A binder at this site has to satisfy a mixed surface, where hydrophobic side chains lie among basic, acidic and neutral polar groups, spread over helices and loops. The problem is to cover the greasy parts without leaving buried polar groups unpaired. The target is a dephospho-CoA kinase domain-containing protein from Chromadorea, and the binder is a 121-residue nanobody. All structures here are predicted, and every binding outcome is deduced from them without any measurement.

Target sequence: MFLVGLTGGIACGKSTVSKIFRDNGVFVVDADQIARQVVEPGKPAYNQLRTEFGAEYFNDEIDGSLNREKMGNLVFHNVEARKKLNKITHTAIRKEMLWLIIQQFFHGKRFIVLDIPLLFEGGLNRFVQKIVVVSCDSDTQLERLCQRDGLSKEQAEARISSQLPNEYKVKRATYIIDNQGSVEETREQVHQIVSMLNSSWIPYVLRTGLLMCLVVAGYCLWGFFR

Starting nanobody: QVQLVESGGGVVQPGRSLRLSCAASGFLEFLLYMGWYRQAPGKQRELVARIWVEVGYTNYADSVKGRFTISRDNSKNTMYLQMNSLKPEDTAVYYCAALDGPLPIFEFEYWGQGTQVTVSS

In silico complex, binder last:
């Protein structure tokens, strides 16, 4: 099964592309959504956070959710609190992502998409086999960011510069989706990528190879117990 | 506590060189970038140079490209800015900055106190 990383510059329309992948029946793992979900009430990480930090960091009078503002203020100033938060949350995020990957492998998926906004910035590109970059030109990116967030040009330029340049990401992409045009033009590009990924026999070769390894290991164990 | 401490600032003549250092102390668990910013009197703070930790990519402002070089010592969590062919317009307070992220749902940008660089004849 291929792991396909999906990323793109701010305001280039990665969320639109992610939705189109899902509309084509592709399983998309949203890293930001998982990070939010693992700390929801009733989850193991939520309970661990309540134990470590206490009820004062939770909105119990509303919905019991983590009070992000209070927790953010604590961990900004307190290294030990930041270490505890990171250990609990990163462990939970990795477990959930690994579980989803394993589930899709046993469902026979040819590939899945990992939607990771900071794929390159966090060095996570080394864990995926294919990389899809959603691109638009710098003028379009700037205009869309100003419109979306109500920013001045200077503010929008500062936010864009807080990420790696689009040129760096495009150069390292397996596939590029140009999201300057209509949603339909973007949909056609996604459809072509899905078709190309589905035409590969590599996922079946890897599964056959794994099955052969398990058969050999079982044969060796059978001989050992003789 | 996370702290960024700049050093190496001073007064130099035009055309000379200066090397700034930024020592990071405290725990920066998932460091995305370190960088140098500067603020001249009466001007907005501007990016001078940045290094992206995981990929090693460097950015430079157009005004310093070819003259300044950013580097990082991974073993000591220290960043350097080598400033060559200094010009009077490079006169500013230079700030070290670091982005520590991604924490789940949190990103923190840390700043040093700044070091003065003055280029005058």
């Amino acid at each position: 099964m291929f792991l396909v990383g999906l990323t793109g510059g701010i305001a280039c329309g990665k969320s639109t592309v992610s939705k189109i992948f899902r509309d084509n029946g592709v399983f998309v793992v949203d890293a930001d959504q998982i990070a939010r979900q693992v700390v929801e009430p009733g989850k193991p990480a939520y309970n661990q956070l309540r134990t470590e930090f206490g009820a004062e960091y939770f909105n119990d009078e509303i919905d019991g959710s983590l009070n992000r503002e209070k927790m953010g203020n604590l961990v900004f100033h307190n290294v030990e609190a930041r270490k505890k938060l990171n250990k609990i949350t990163h462990t939970a995020i990795r477990k959930e992502m690994l579980w989803l990957i394993i589930q899709q492998f046993f469902h026979g998926k040819r590939f899945i998409v990992l939607d990771i906004p900071l794929l390159f910035e966090g060095g996570l590109n080394r864990f995926v086999q294919k990389i899809v970059v959603v691109s638009c030109d710098s003028d379009t990116q700037l205009e869309r960011l100003c419109q979306r967030d109500g920013l001045s040009k200077e503010q929008a330029e500062a936010r864009i510069s807080s990420q790696l340049p689009n040129e760096y990401k495009v150069k390292r992409a397996t596939y590029i989706i140009d999201n300057q045009g209509s949603v339909e033009e973007t949909r056609e590009q996604v459809h072509q990528i899905v078709s190309m990924l589905n035409s590969s026999w590599i996922p079946y070769v890897l599964r056959t190879g794994l099955l052969m390894c398990l058969v050999v290991a079982g044969y060796c164990l059978w001989g050992f117990f003789r | 506590q996370v702290q960024l401490v700049e050093s190496g600032g001073g007064v130099v003549q035009p055309g000379r060189s200066l090397r700034l250092s930024c020592a990071a102390s405290g725990f920066l668990e998932f460091l995305l970038y370190m960088g140098w910013y500067r603020q001249a009197p009466g001007k907005q703070r501007e990016l001078v140079a940045r290094i992206w930790v995981e990929v090693g990519y460097t950015n430079y402002a157009d005004s310093v490209k070819g003259r300044f070089t950013i580097s990082r010592d991974n073993s000591k969590n220290t960043m350097y800015l080598q400033m060559n062919s200094l010009k009077p317009e490079d006169t500013a307070v230079y700030y070290c900055a670091a982005l520590d992220g991604p924490l789940p749902i949190f990103e923190f940008e840390y700043w040093g106190q700044g070091t003065q660089v003055t280029v005058s004849s």

Numbering runs sequentially along each chain and follows no antibody scheme. Substitutions are always in the binder, and each mutant is built on and compared with the incumbent, the best design so far.

## Mutant 1: F27D+I105R

F27D+I105R is predicted to destabilize the complex and is dropped. In the starting design, F27 in CDR1 lies against target V79 and K83 and hydrogen-bonds through its backbone to target R82, while I105 in CDR3 rests on target R68. The mutant cannot be placed reliably. Lost hydrophobic contact or repulsion between arginines could be responsible, but the substitutions cannot be judged separately.

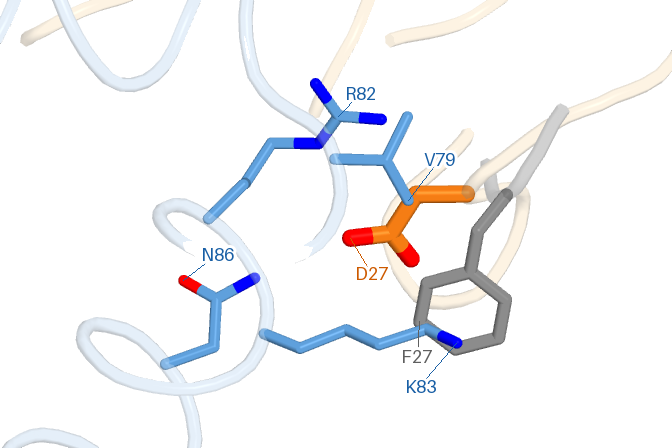
F27D, laid onto the earlier design's pose, with the old side chain gray, the new one orange, and target V79, R82, K83 and N86 blue. The close-ups each come from a single predicted structure, whose polar contacts are dashed; a bond that most other predictions lack is treated as absent in the text.

## Mutant 2: E109M

E109M leaves predicted binding about the same, so the incumbent stays. This CDR3 position only grazes target F76 as either glutamate or methionine, which suggests that its charge matters little.

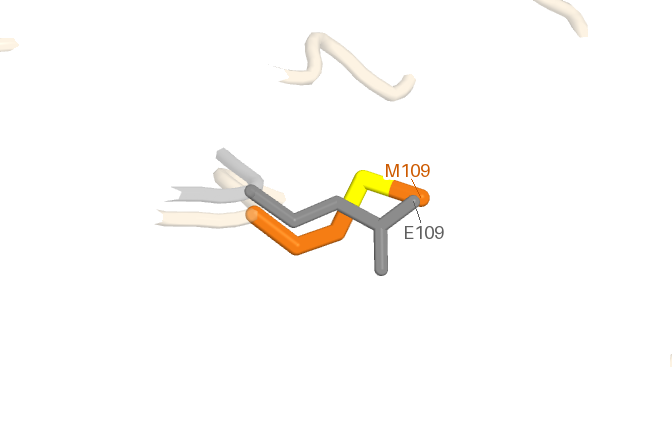
E109M, with no target residue close enough to draw.

## Mutant 3: E109V

E109V is expected to hurt and is not kept. The glutamate has only marginal contact with target F76, yet valine leaves the binding mode uncertain. The contacts do not explain this. Since methionine is tolerated, the loop may accommodate a β-branched residue poorly.

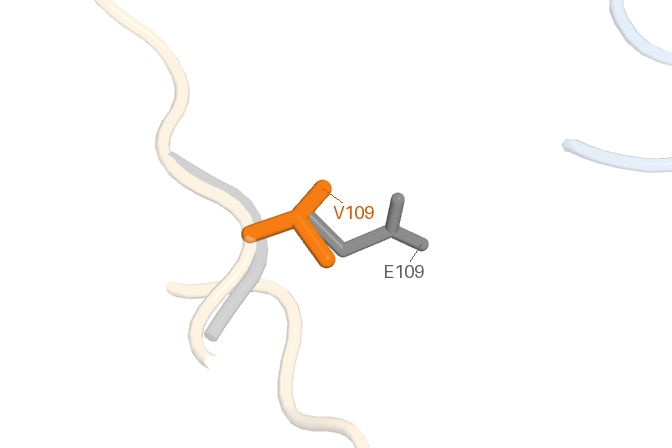
E109V, with no target residue within drawing range.

## Mutant 4: R50N

R50N comes out behind in the prediction. R50 in CDR2 donates a hydrogen bond to the backbone of target S161, and the mutant has no dependable placement. Asparagine can also donate, but is probably too short to span the gap.

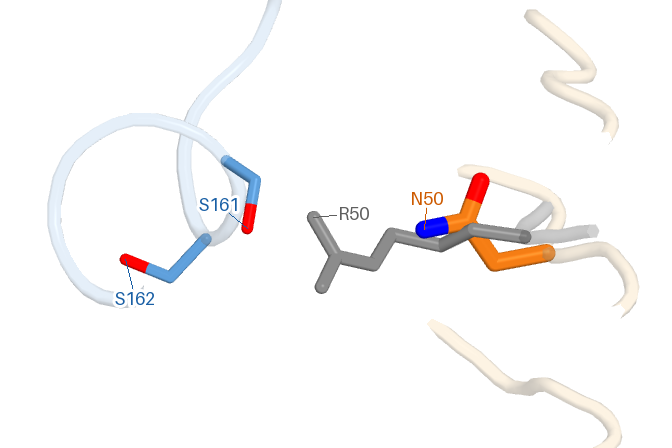
R50N beside target S161 and S162.

## Mutant 5: R50S+Y57L

R50S+Y57L is predicted to impair binding severely. It removes both the arginine that reaches target S161 and the CDR2 ring that covers target L164, P165 and Y168, and no convincing complex emerges. The loss is larger than with R50N, but serine and leucine could each account for the difference.

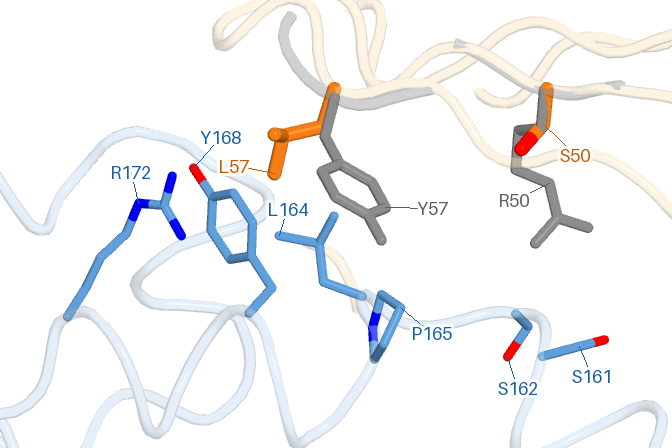
R50S+Y57L, laid onto the earlier design's pose, with target S161, S162, L164, P165, Y168 and R172.

## Mutant 6: L32I

L32I is predicted to stabilize the complex and becomes the incumbent. Leucine at this CDR1 position packs against target E121, whereas isoleucine lightly brushes both E121 and L118 of the target. Moving the branch point may improve the local fit, though such faint contacts hardly explain the gain.

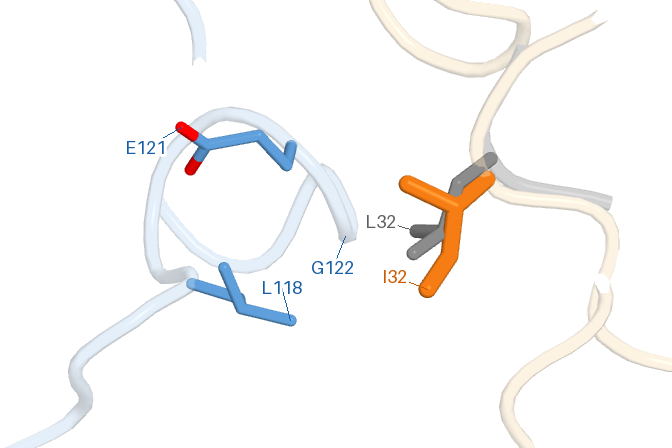
L32I near target L118, E121 and G122.

## Mutant 7: E54H+I105D

E54H+I105D comes out far ahead in the prediction, and both substitutions are carried forward. In CDR2, histidine gives up the glutamate's salt bridge to target R126, but keeps the packing against target G122 and G123 and extends it to E121. In CDR3, aspartate still lies against target R68 and now forms salt bridges with target R36 and R68.

An acid suits that basic patch, and removing an acid near target E121 may relieve repulsion. Both are plausible, but neither substitution is tested alone.

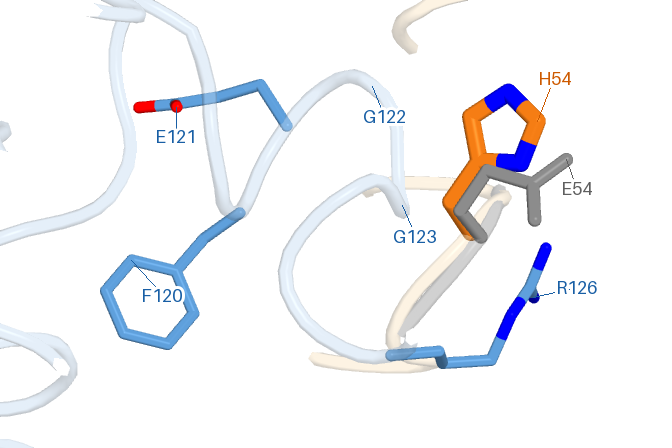
E54H among target F120, E121, G122, G123 and R126.

## Mutant 8: R50K+D105Y

R50K+D105Y is expected to hurt, and the incumbent stands. Lysine preserves the hydrogen bond to the target S161 backbone. Tyrosine leans on target R68 but forfeits the salt bridges, and binder W52 loses its contact with target E121. The cost could come from either position, since a preserved hydrogen bond does not make lysine equivalent to arginine.

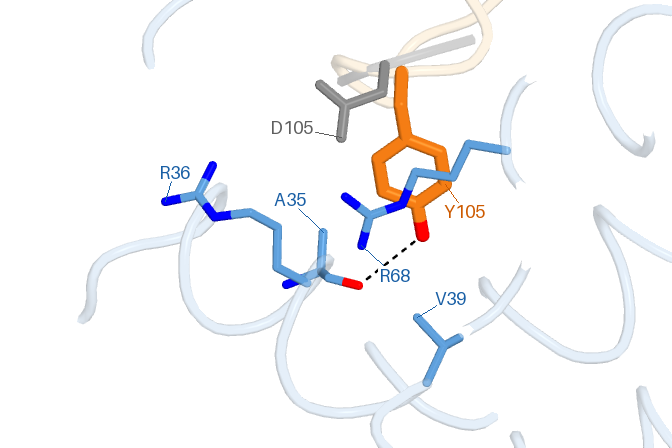
D105Y with target A35, R36, V39 and R68.

## Mutant 9: F108N

F108N is predicted to impair binding and is discarded. The CDR3 phenylalanine spreads across target G72, V75 and F76, while asparagine reaches only F76. A glycine leaves room on the face of a helix, and a broad nonpolar ring probably fills that space better than a small amide.

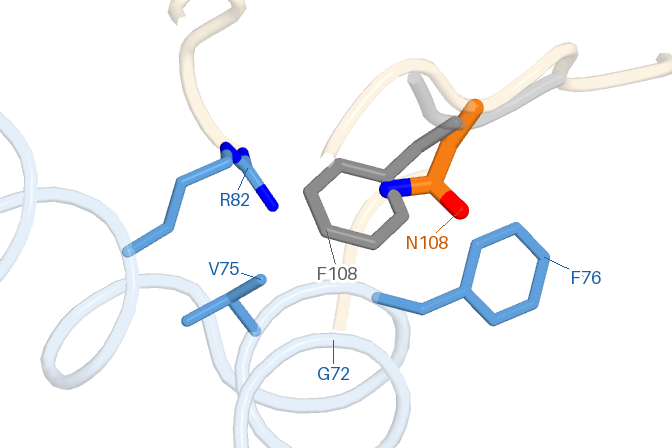
F108N facing target G72, V75, F76 and R82.

## Mutant 10: G101V

G101V is expected to help and joins the incumbent. The CDR3 glycine has no consistent contact with the target, and valine just reaches target L118. That small hydrophobic touch may contribute, as may a less flexible loop with less freedom to lose on binding.

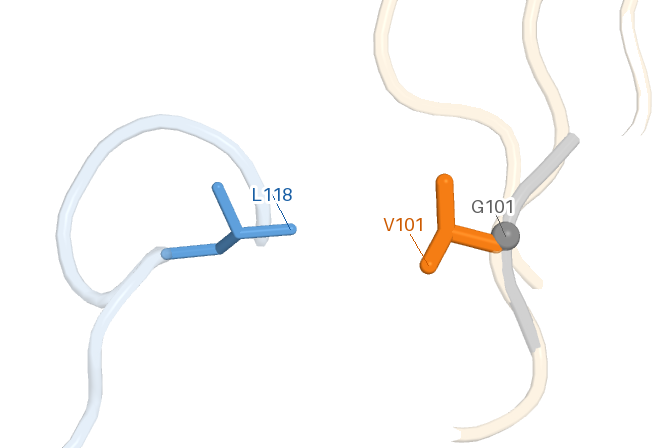
G101V next to target L118.

## Mutant 11: V55T

With V55T the prediction is essentially unchanged, and valine stays. In CDR2, valine meets target L164 and Y168, while the similarly shaped threonine retains only Y168. The lost contact may be cheap because binder W52 and Y57 also cover target L164.

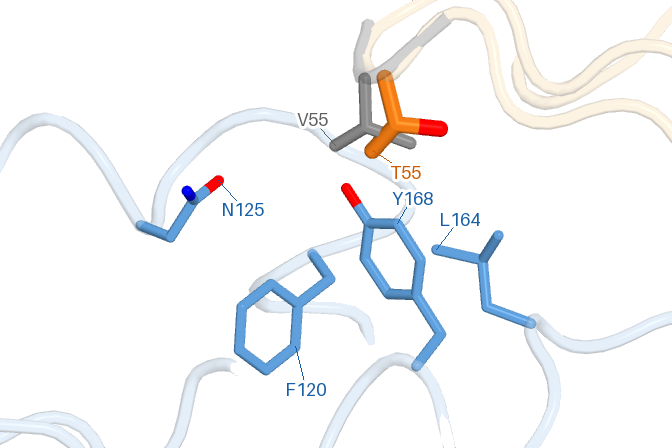
V55T with target F120, N125, L164 and Y168.

## Mutant 12: F27Q

F27Q comes out level in the prediction and is not adopted. Glutamine loses the packing against target K83 but keeps the backbone hydrogen bond to target R82. The ring therefore seems dispensable in this incumbent, which makes its loss alone a less likely explanation for mutant 1.

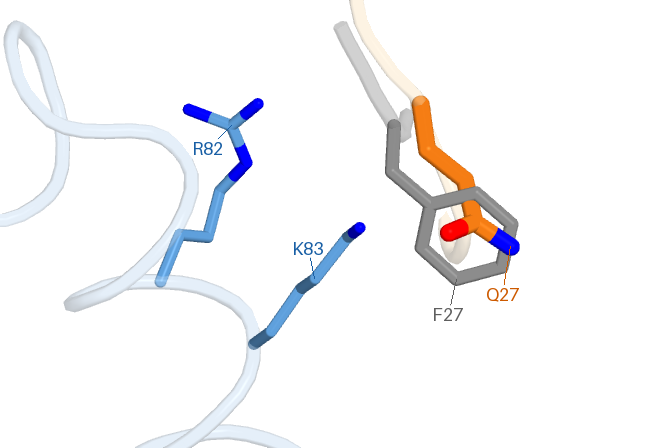
F27Q alongside target R82 and K83.

## Mutant 13: F30M

F30M is predicted to destabilize the complex. In the incumbent, this CDR1 phenylalanine sits against target N86 and H90, and methionine holds only the H90 contact. A flexible chain apparently replaces the flat ring poorly, even though both are hydrophobic.

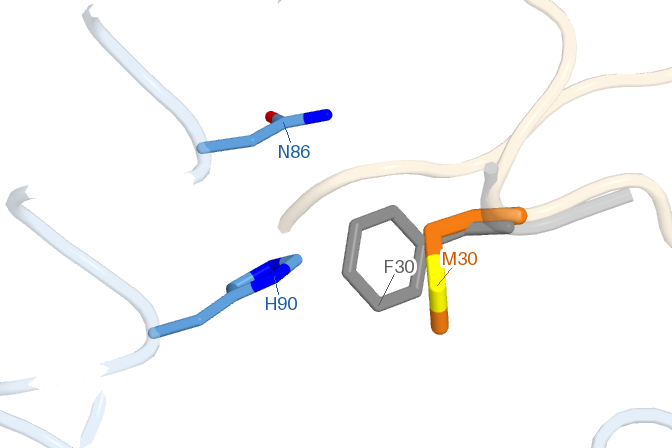
F30M beside target N86 and H90.

## Mutant 14: F30Y

F30Y makes no appreciable difference to predicted binding, so phenylalanine remains. Tyrosine preserves the packing against target N86 and H90. Set beside the methionine result, this suggests that the aromatic ring is what counts, with the hydroxyl merely tolerated.

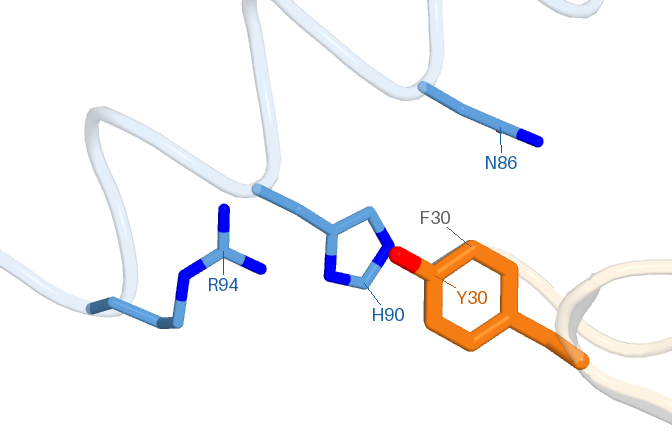
F30Y with target N86, H90 and R94.

## Mutant 15: R50I

R50I falls far behind in the prediction. An isoleucine side chain cannot hydrogen-bond to the target S161 backbone, and the mutant finds no well-defined position on the target. That it fares worse than asparagine did, albeit in a different incumbent, hints that polarity matters here as well as reach.

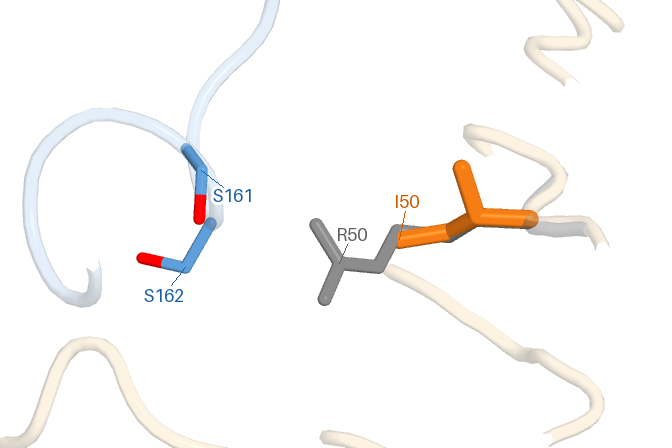
R50I, laid onto the earlier design's pose, with target S161 and S162.

## Mutant 16: D105Q

D105Q is predicted to be roughly neutral, and aspartate is retained. In the current incumbent, D105 forms a salt bridge with target R36. Glutamine trades this for packing against target R68, and binder L103 loses contact with target L85. A negative charge thus appears unnecessary, which cautions against crediting the gain in mutant 7 to salt bridges alone.

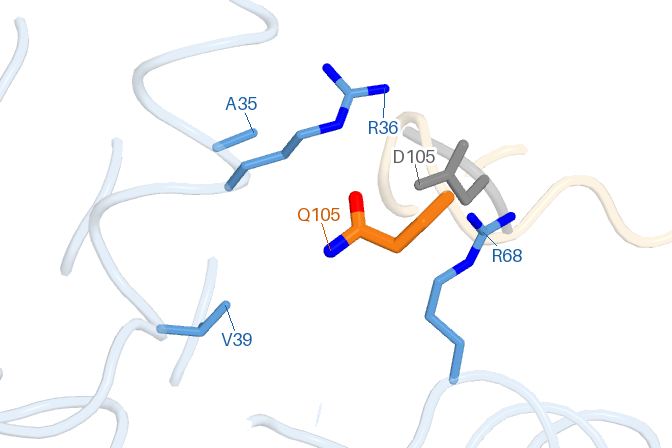
D105Q near target A35, R36, V39 and R68.

## Mutant 17: P102N

P102N is predicted to impair binding and is set aside. The backbone hydrogen bond from this CDR3 position to target H90 survives, but the neighbouring contacts change: binder V101 settles against target L118, while binder L103 comes off target L85. Proline probably serves by holding the loop in shape.

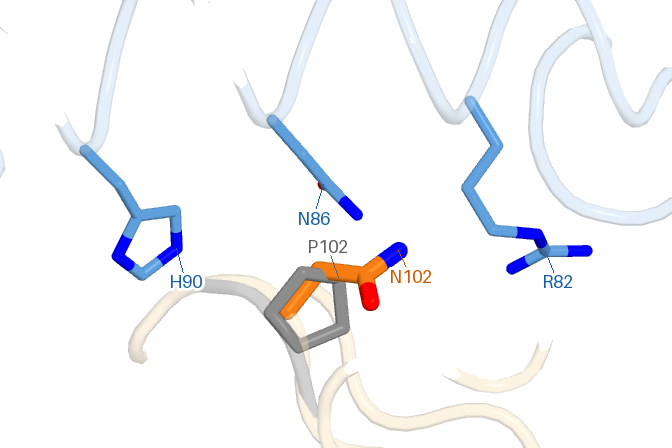
P102N with target R82, N86 and H90.

## What the target wants

The best design overall is L32I+E54H+G101V+I105D. It comes out far ahead of the starting nanobody in the prediction, with a confidently modelled interface.

Its sequence: QVQLVESGGGVVQPGRSLRLSCAASGFLEFLIYMGWYRQAPGKQRELVARIWVHVGYTNYADSVKGRFTISRDNSKNTMYLQMNSLKPEDTAVYYCAALDVPLPDFEFEYWGQGTQVTVSS

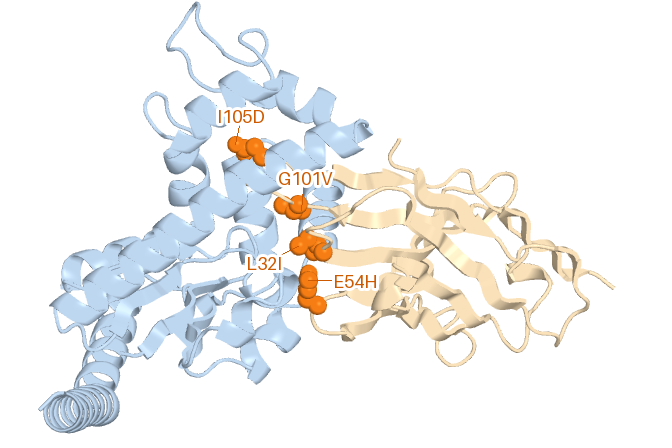
The whole final complex, with the target pale blue, the binder pale orange, and side chains that differ from the start as orange spheres.

The predictions favor an interface carried by aromatic packing and well-placed hydrogen bonds. In CDR3, F106, F108 and Y110 cover the helical surface around target M71, G72, V75 and F76, although only F108 is tested by substitution. In CDR2, W52 and Y57 lie on the loop around target L164, and R50 reaches the target S161 backbone. Every mutant that replaces this arginine fares worse. In CDR1, position 30 does best with a ring, either phenylalanine or tyrosine.

Around these anchors, the predictions favor isoleucine at binder position 32, valine at 101 and proline at 102. They also favor histidine at 54 together with aspartate at 105, where glutamine does about as well. Binder positions 27, 55 and 109 accept glutamine, threonine and methionine respectively, without gain. The changes they advise against are a short or nonpolar side chain at 50, methionine at 30, asparagine at 102 or 108, and valine at 109. Arginine and tyrosine at 105 and aspartate at 27 are also suspect, though each appears only in a double mutant.